Biochemist: The target is the type III secretion chaperone SycN from Oceanospirillales: MRDIVASAVADFARTMDVDNLELPENGDAICFAFDTAGQFFIEYDDLGLYLCLAREVPEYDAAEKAATAFQLCHYKNSRKYDTQMAIKDGNQMILLAYLAQDQVTGPEVEAVLQHLVQLHDRVQG

The starting antibody Fv, numbered sequentially along each chain, is: VH: QVQLKESGPGLVAPSQSLSITCTVSGFSSDLLRVNWVRQPPEKGLEWLGMINLVDKKKYNSALKSRLSITKDNSKSQVFLKMNSLQTDDTARYYCAMFDVQLGALYWGQGTLVTVSA VL: NIMMTQSPSSLAVSAGEKVTMSCKSSQSLYSSSNKKNYLAWYQQKPGQSPKLLIYWASNRYSGVPDRFTGSGSGTDFTLTINSVQTEDLAVYYCHQNYYGPTFGGGTKLEIK

The predicted pose of the binder on its target:
Amino acid sequence: MRDIVASAVADFARTMDVDNLELPENGDAICFAFDTAGQFFIEYDDLGLYLCLAREVPEYDAAEKAATAFQLCHYKNSRKYDTQMAIKDGNQMILLAYLAQDQVTGPEVEAVLQHLVQLHDRVQG
Amino acid sequence: QVQLKESGPGLVAPSQSLSITCTVSGFSSDLLRVNWVRQPPEKGLEWLGMINLVDKKKYNSALKSRLSITKDNSKSQVFLKMNSLQTDDTARYYCAMFDVQLGALYWGQGTLVTVSA
Amino acid sequence: NIMMTQSPSSLAVSAGEKVTMSCKSSQSLYSSSNKKNYLAWYQQKPGQSPKLLIYWASNRYSGVPDRFTGSGSGTDFTLTINSVQTEDLAVYYCHQNYYGPTFGGGTKLEIK
């Protein structure tokens, strides 16, 4: 699994012209901090890849934005990527998707990032 | 279906600056991987630069000192600026969006820019 | 810094003939991650914008006639037109997007 993830992340970084990052030896999450898109985290287990995009949300908006995110993640079951949402510390909107081992490629990682960005943008309105 | 449309000045005097706007529609455009390409009359395609979905920019090294690419996600627009124009910068300027699933570009129809006194 | 070299730069053939054109990359375009080559072919007819013919080196785009065939891997790629039609008069470009995007110089096809 580690070799598959390393190859996919290397392709993602190269084709996106993002700094080349090595996978942490201890299996810690890889983080890409983007100025506009948010914080993008990549973790893996024996079965696949977890991809997470976090953005700050003002606390006064958090409940309304969470309701919107929940509805968007639930409404379109025919989406290519099933997406889960969470609010962390009352001020971070987290959207998460999962890729099974046979889907883990550089293009698929970028496609998931695009999907998570689109959802975040729709939540923010 | 993604659609791209370039809007530019048409005619520009030498030594002036060029500004072209690419408007993207038909898909989420907030974080697109957009390329700028030009084609002088009767010549081949020349890649100018790109901006990706995370605001990373890359430019053709021969033209880098004269180029600037920016975007405005709220308007679904990407901008090309090119300084110090000369007559050999006369070309059709295209924006093109890279579809990561297809591994290929979708092209706008291009806008002709003529540099003449 | 990837060089894309197309050959020949131009050729002329009669309708019905088979045409083969080459695209060579200075570095491999093959990804072991997705098992694909980051190489596309575009057709540009006179007065038009480029149109996608072949993606991932060998896949025909929607609406492209089956006389167009892309092949090759790594650094060497070929576009073949099995029976050239008069409407195939165009310049054909290869394009890589594995490293910063780069176009080949083009192959001009004329019909006698």

Structural biologist: Every structure and binding outcome here is a computed prediction, not a measurement.

Biochemist: Do heavy L31V and Q101L tend to improve or spoil binding?

Structural biologist: They are predicted to improve it, and the pair becomes the template. Heavy Gln101 only grazes the target, whereas leucine packs against target Pro107, Glu108 and Ala111, plausibly burying more nonpolar surface. Neither residue at heavy 31 makes steady contact, but the substitutions are not tested separately.

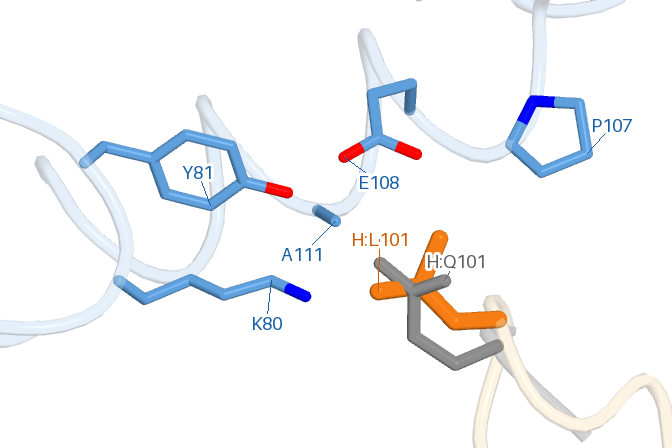
Heavy Q101L near target Pro107, Glu108 and Ala111, with the old side chain gray, the new orange and the target blue. Dashes in these pictures mark polar contacts in a single prediction; only those that persist from model to model count as bonds in the text.

Biochemist: Are heavy S28Y with light S33H and Y38M predicted to strengthen or weaken binding?

Structural biologist: To weaken it. Heavy Tyr28 trades a hydrogen bond to target Gln118 for packing. Light His33 touches more of the target, but light Met38 has no steady contact and light Ser31 loses its bond to target Asp11. Added bulk may not repay the lost bonds.

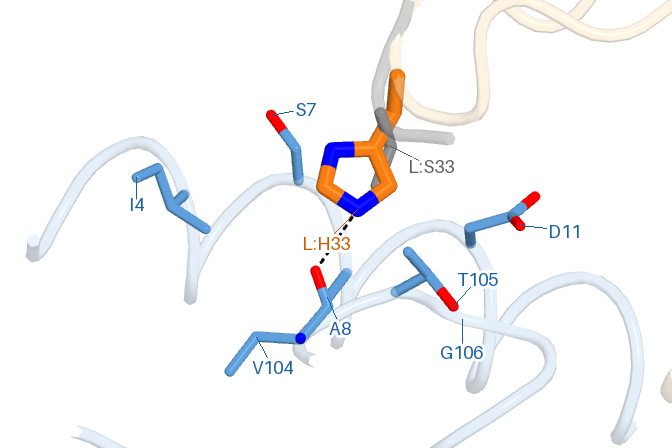
Light S33H near target Ser7, Ala8 and Thr105.

Biochemist: Do light S31A and Y38E favour or disfavour binding?

Structural biologist: Neither, in the prediction, so the template stays. Light Ala31 cannot keep serine's hydrogen bond to target Asp11, but light Ser33 picks up that partner, perhaps compensating. Light Glu38 gives up only tyrosine's faint contacts.

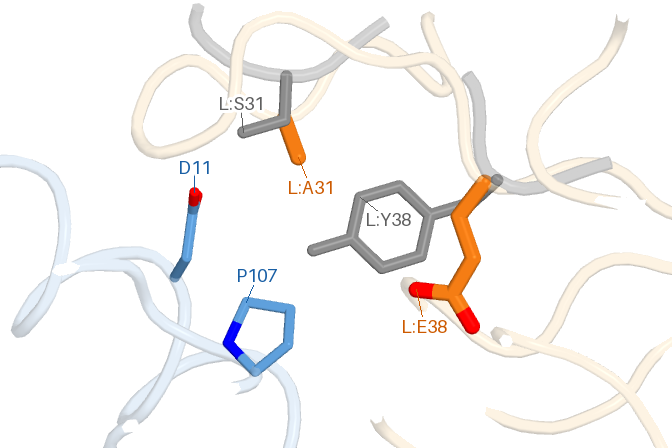
Light Y38E and S31A near target Asp11 and Pro107.

Biochemist: Does heavy V54I improve or spoil things?

Structural biologist: It improves predicted binding and is carried forward. Like valine, this CDR-H2 isoleucine lies against target Met16 and Phe34, although the Ala37 contact drops out. Its extra carbon may fill that hydrophobic patch better. Light Trp56 also gains packing on target Pro107.

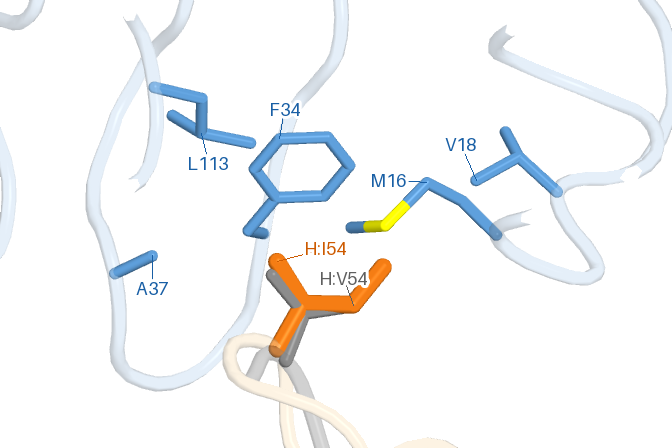
Heavy V54I near target Met16, Phe34 and Ala37.

Biochemist: Would heavy N52F with light N34T and Y98W strengthen or weaken binding?

Structural biologist: They are predicted to weaken it greatly, leaving no reliable bound arrangement. In the template, heavy Asn52 hydrogen-bonds to the target's Met16 backbone, light Asn34 touches target Thr105, and light Tyr98 bonds to target Asp11 and Arg14. This round cannot apportion the damage.

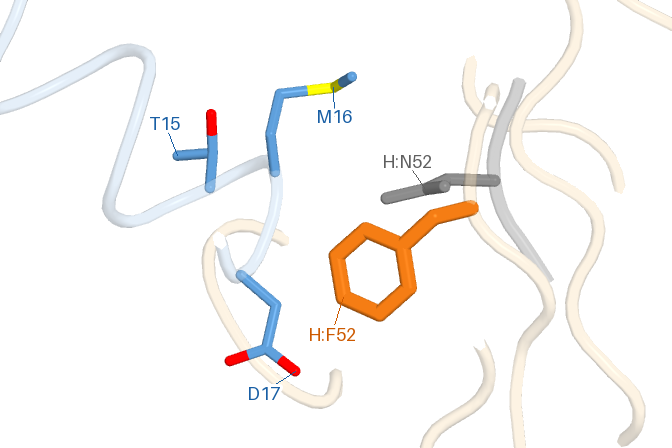
Heavy N52F, laid onto the template's pose, near target Thr15, Met16 and Asp17.

Biochemist: Comment on whether heavy N52F alone favours binding.

Structural biologist: It disfavours predicted binding. Phenylalanine rests against target Met16 but cannot replace asparagine's hydrogen bond to that backbone, a likely cost in this setting.

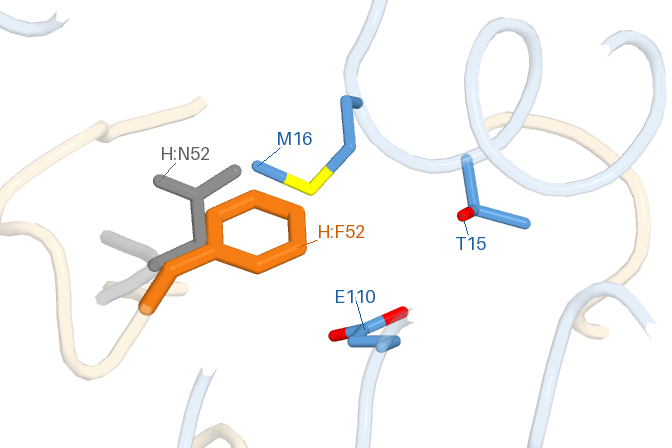
Heavy N52F near target Thr15, Met16 and Glu110.

Biochemist: Does light N34T alone tend to improve or spoil it?

Structural biologist: It tends to spoil it in the model. Threonine keeps target Thr105 and adds Pro107, but light Tyr38 and Trp56 both lose that proline, and heavy Arg33 loses its bond to the target's Thr15 backbone. The branched side chain may unsettle its neighbours.

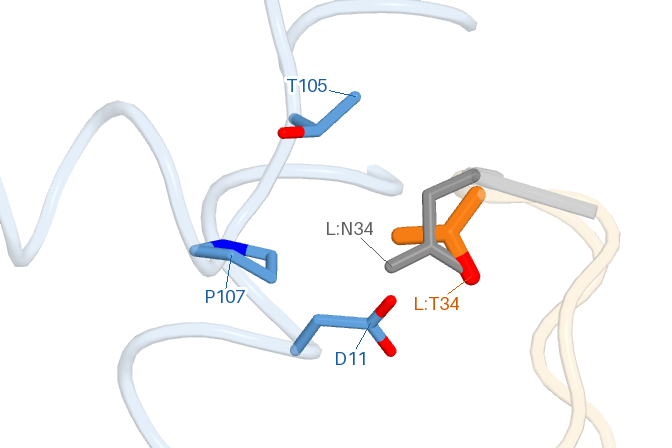
Light N34T near target Thr105 and Pro107.

Biochemist: Is heavy N52F with light Y38E and Y98W predicted to bind more strongly or weakly?

Structural biologist: Much more weakly. Heavy Phe52 moves against target Thr15, and light Glu38 loses target Pro107. Light Trp98 packs on target Asp11 and Arg14 without tyrosine's hydrogen bonds. The drop exceeds that of N52F alone, suggesting the light substitutions add harm.

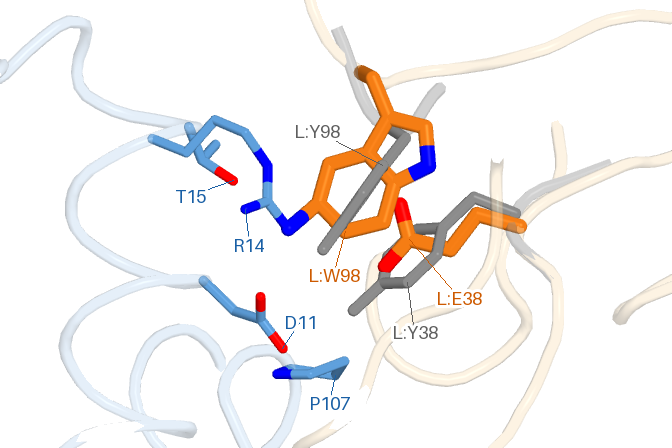
Light Y98W and Y38E near target Asp11, Arg14 and Pro107.

Biochemist: Do heavy N52F and K56H together favour or disfavour binding?

Structural biologist: Predicted binding hardly moves, and the template is unchanged. Heavy Phe52 again swaps a hydrogen bond for packing, while heavy His56 reaches target Phe34, replacing a lysine that only brushes the target. That aromatic contact may offset the cost of N52F.

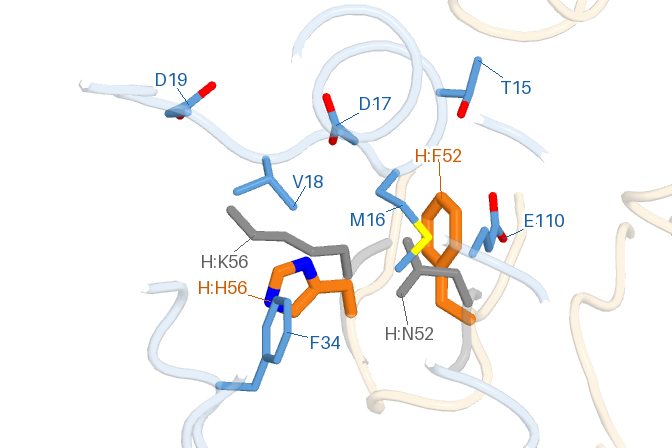
Heavy K56H and N52F near target Thr15, Met16 and Phe34.

Biochemist: Do heavy M50Y and light S33M improve or spoil it?

Structural biologist: They spoil predicted binding badly. Heavy Tyr50 gains a hydrogen bond to target Asp17, and light Met33 extends beyond target Ser7 to Ala10 and Asp11. However, light Ser31, Asn34 and Tyr38 all lose contacts, so methionine may crowd CDR-L1.

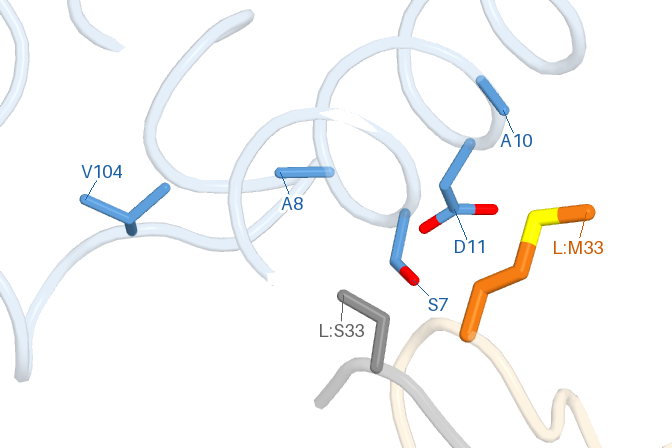
Light S33M near target Ser7, Ala10 and Asp11.

Biochemist: Would heavy L32Q and L101E with light Y38N strengthen or weaken binding?

Structural biologist: The prediction is weaker binding. Heavy Gln32 hydrogen-bonds to target Gln114 but loses Gln118. Heavy Glu101 forms a salt bridge with target Lys80 but leaves Pro107 and Glu108, and light Asn38 also leaves the proline. The polar gains apparently fail to replace the packing.

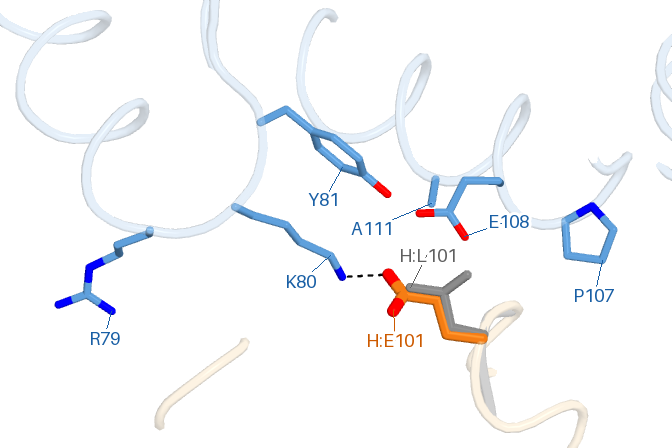
Heavy L101E near target Lys80, Pro107 and Ala111.

Biochemist: Does heavy F27Y favour or disfavour binding?

Structural biologist: It is predicted to do neither, and is not kept. Phenylalanine touches target Asn77, while tyrosine just skims Ser78, suggesting a peripheral position.

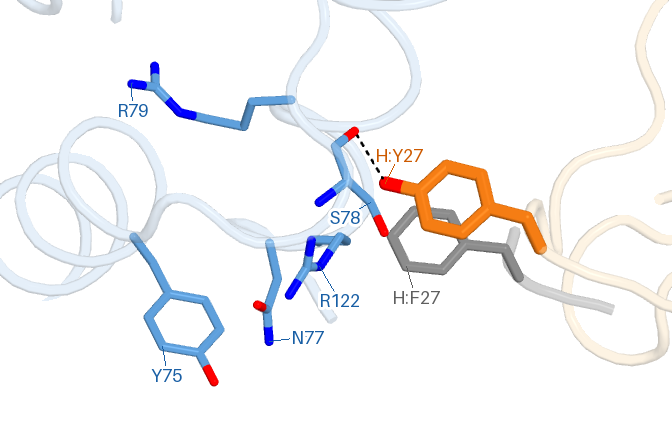
Heavy F27Y near target Asn77 and Ser78.

Biochemist: Does heavy I54Q tend to improve or spoil it?

Structural biologist: It spoils it severely in the model. Glutamine keeps target Met16 but loses Phe34, and the antibody shifts on the target. A polar amide probably suits this patch far less than valine or isoleucine.

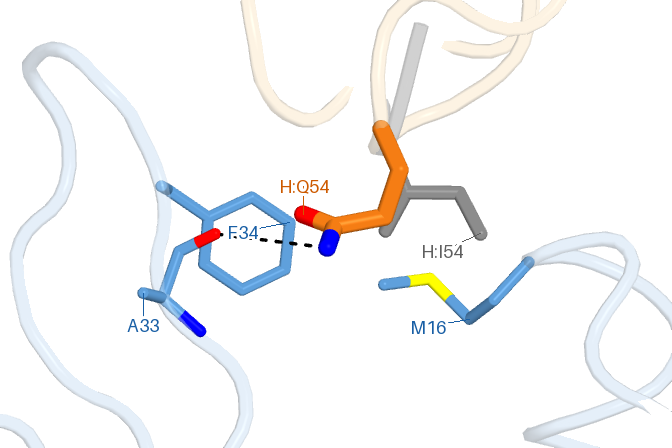
Heavy I54Q near target Met16 and Phe34, with the template laid onto the new pose.

Biochemist: Are heavy R33L, K56M and V100S predicted to strengthen or weaken binding?

Structural biologist: To weaken it sharply, with no dependable placement on the target. Leucine cannot make heavy Arg33's salt bridge to target Glu110 or its bond to the Thr15 backbone. Heavy Val100, which packs on target Pro107 and Glu110, also goes. Both look likelier causes than the loosely engaged heavy Lys56, though none is isolated.

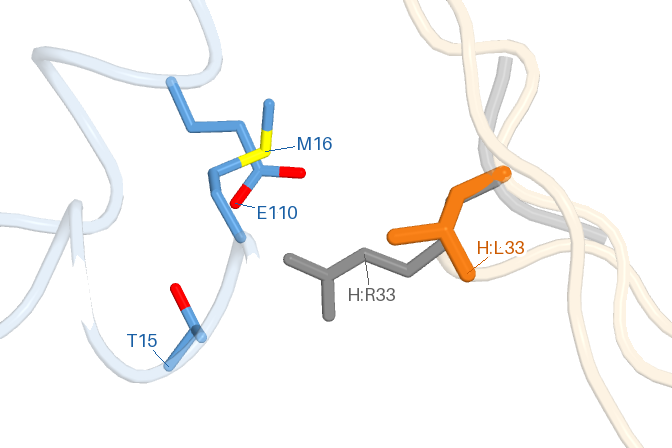
Heavy R33L, laid onto the template's pose, near target Thr15, Met16 and Glu110.

Biochemist: Comment on heavy F27Y and D30L with light S31K.

Structural biologist: They strongly disfavour predicted binding. Heavy Tyr27 moves to target Gln118, and heavy Leu30 reaches target Val117 while removing a like-charge pairing with Asp121. Light Lys31 forms a salt bridge with target Asp11 but approaches the positive Arg14. That repulsion, and lost light-chain packing on target Ser7 and Pro107, may outweigh the gains.

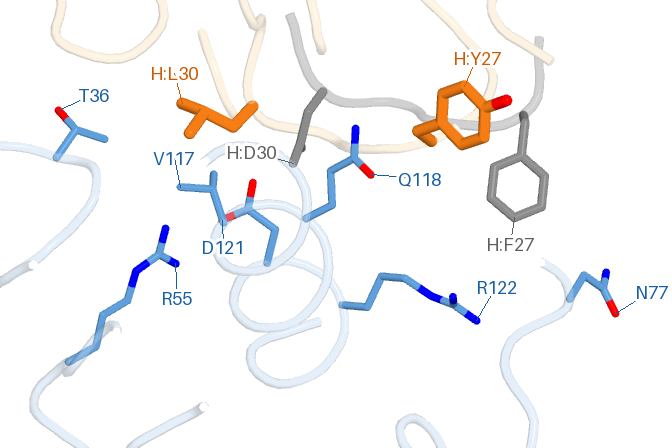
Heavy D30L and F27Y near target Asn77, Val117, Gln118 and Asp121.

Biochemist: Do heavy S28R, D30E and L53E improve or spoil it?

Structural biologist: They improve predicted binding, giving a new template. Heavy Glu53 retains most of leucine's packing and hydrogen-bonds to target Gln114, though it sits near the negative Glu110. Heavy Glu30 eases away from target Asp121, perhaps relieving repulsion, while heavy Arg28 loses serine's bond to target Gln118. These mixed contacts only partly explain the gain.

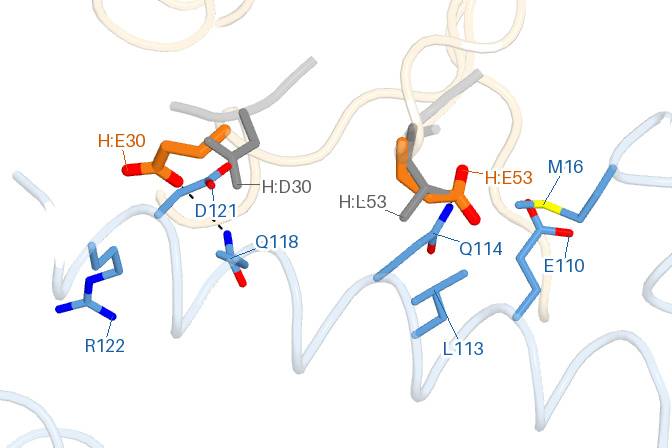
Heavy L53E and D30E near target Met16, Glu110, Gln114 and Asp121.

Biochemist: Would light Y98F and Y99R strengthen or weaken binding?

Structural biologist: They are predicted to weaken it drastically, and no convincing complex emerges. Light Phe98 lacks the hydroxyl for bonding to target Asp11 and Arg14. Light Arg99 puts a positive charge where tyrosine packed on that arginine. Either could be responsible.

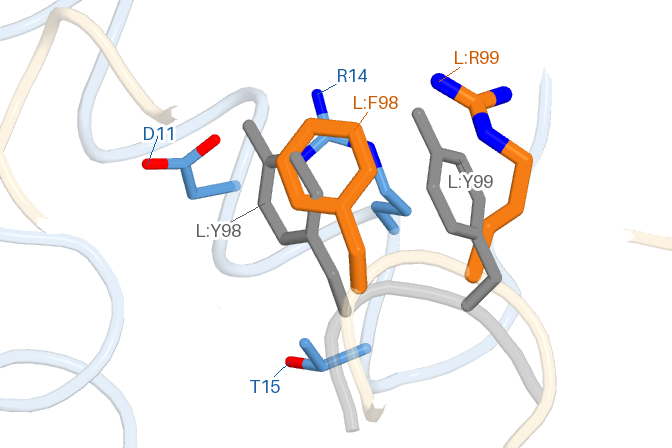
Light Y98F and Y99R near target Asp11, Arg14 and Thr15.

Biochemist: Which design is best overall?

Structural biologist: The one carrying heavy S28R, D30E, L31V, L53E, V54I and Q101L, with the light chain unchanged. Its modelled interface is confident, and its predicted binding is far better than at the start.

Its sequence is: VH: QVQLKESGPGLVAPSQSLSITCTVSGFRSEVLRVNWVRQPPEKGLEWLGMINEIDKKKYNSALKSRLSITKDNSKSQVFLKMNSLQTDDTARYYCAMFDVLLGALYWGQGTLVTVSA VL: NIMMTQSPSSLAVSAGEKVTMSCKSSQSLYSSSNKKNYLAWYQQKPGQSPKLLIYWASNRYSGVPDRFTGSGSGTDFTLTINSVQTEDLAVYYCHQNYYGPTFGGGTKLEIK

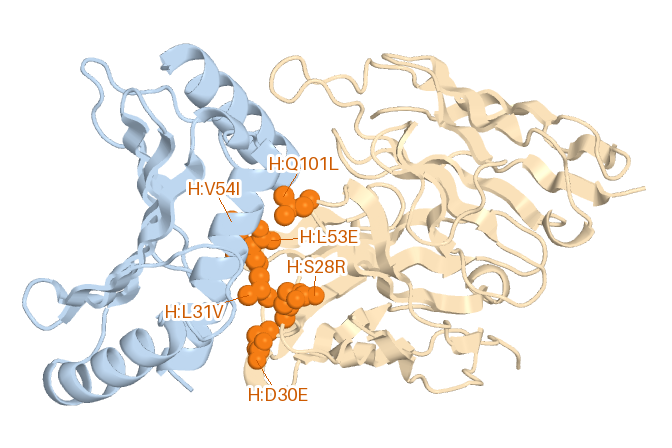
The final complex, with the target pale blue, the binder pale orange and side chains that differ from the start as orange spheres.

Biochemist: What does this target want from a binder?

Structural biologist: The predictions favour hydrophobic packing surrounded by specific polar contacts. Heavy 54 wants a branched nonpolar side chain against target Met16 and Phe34, and heavy Val100 and Leu101 cover the helix around target Ala111. Heavy Arg33 pairs with target Glu110, heavy Glu53 with Gln114, and light Tyr98 and Tyr99 hold the Asp11 and Arg14 patch. The models also favour keeping heavy Asn52, light Asn34 and small residues at light 31 and 33, although much of this evidence comes from combined substitutions. They argue against polar residues at heavy 54 or 101, positive charge beside target Arg14, and extra bulk that displaces existing contacts.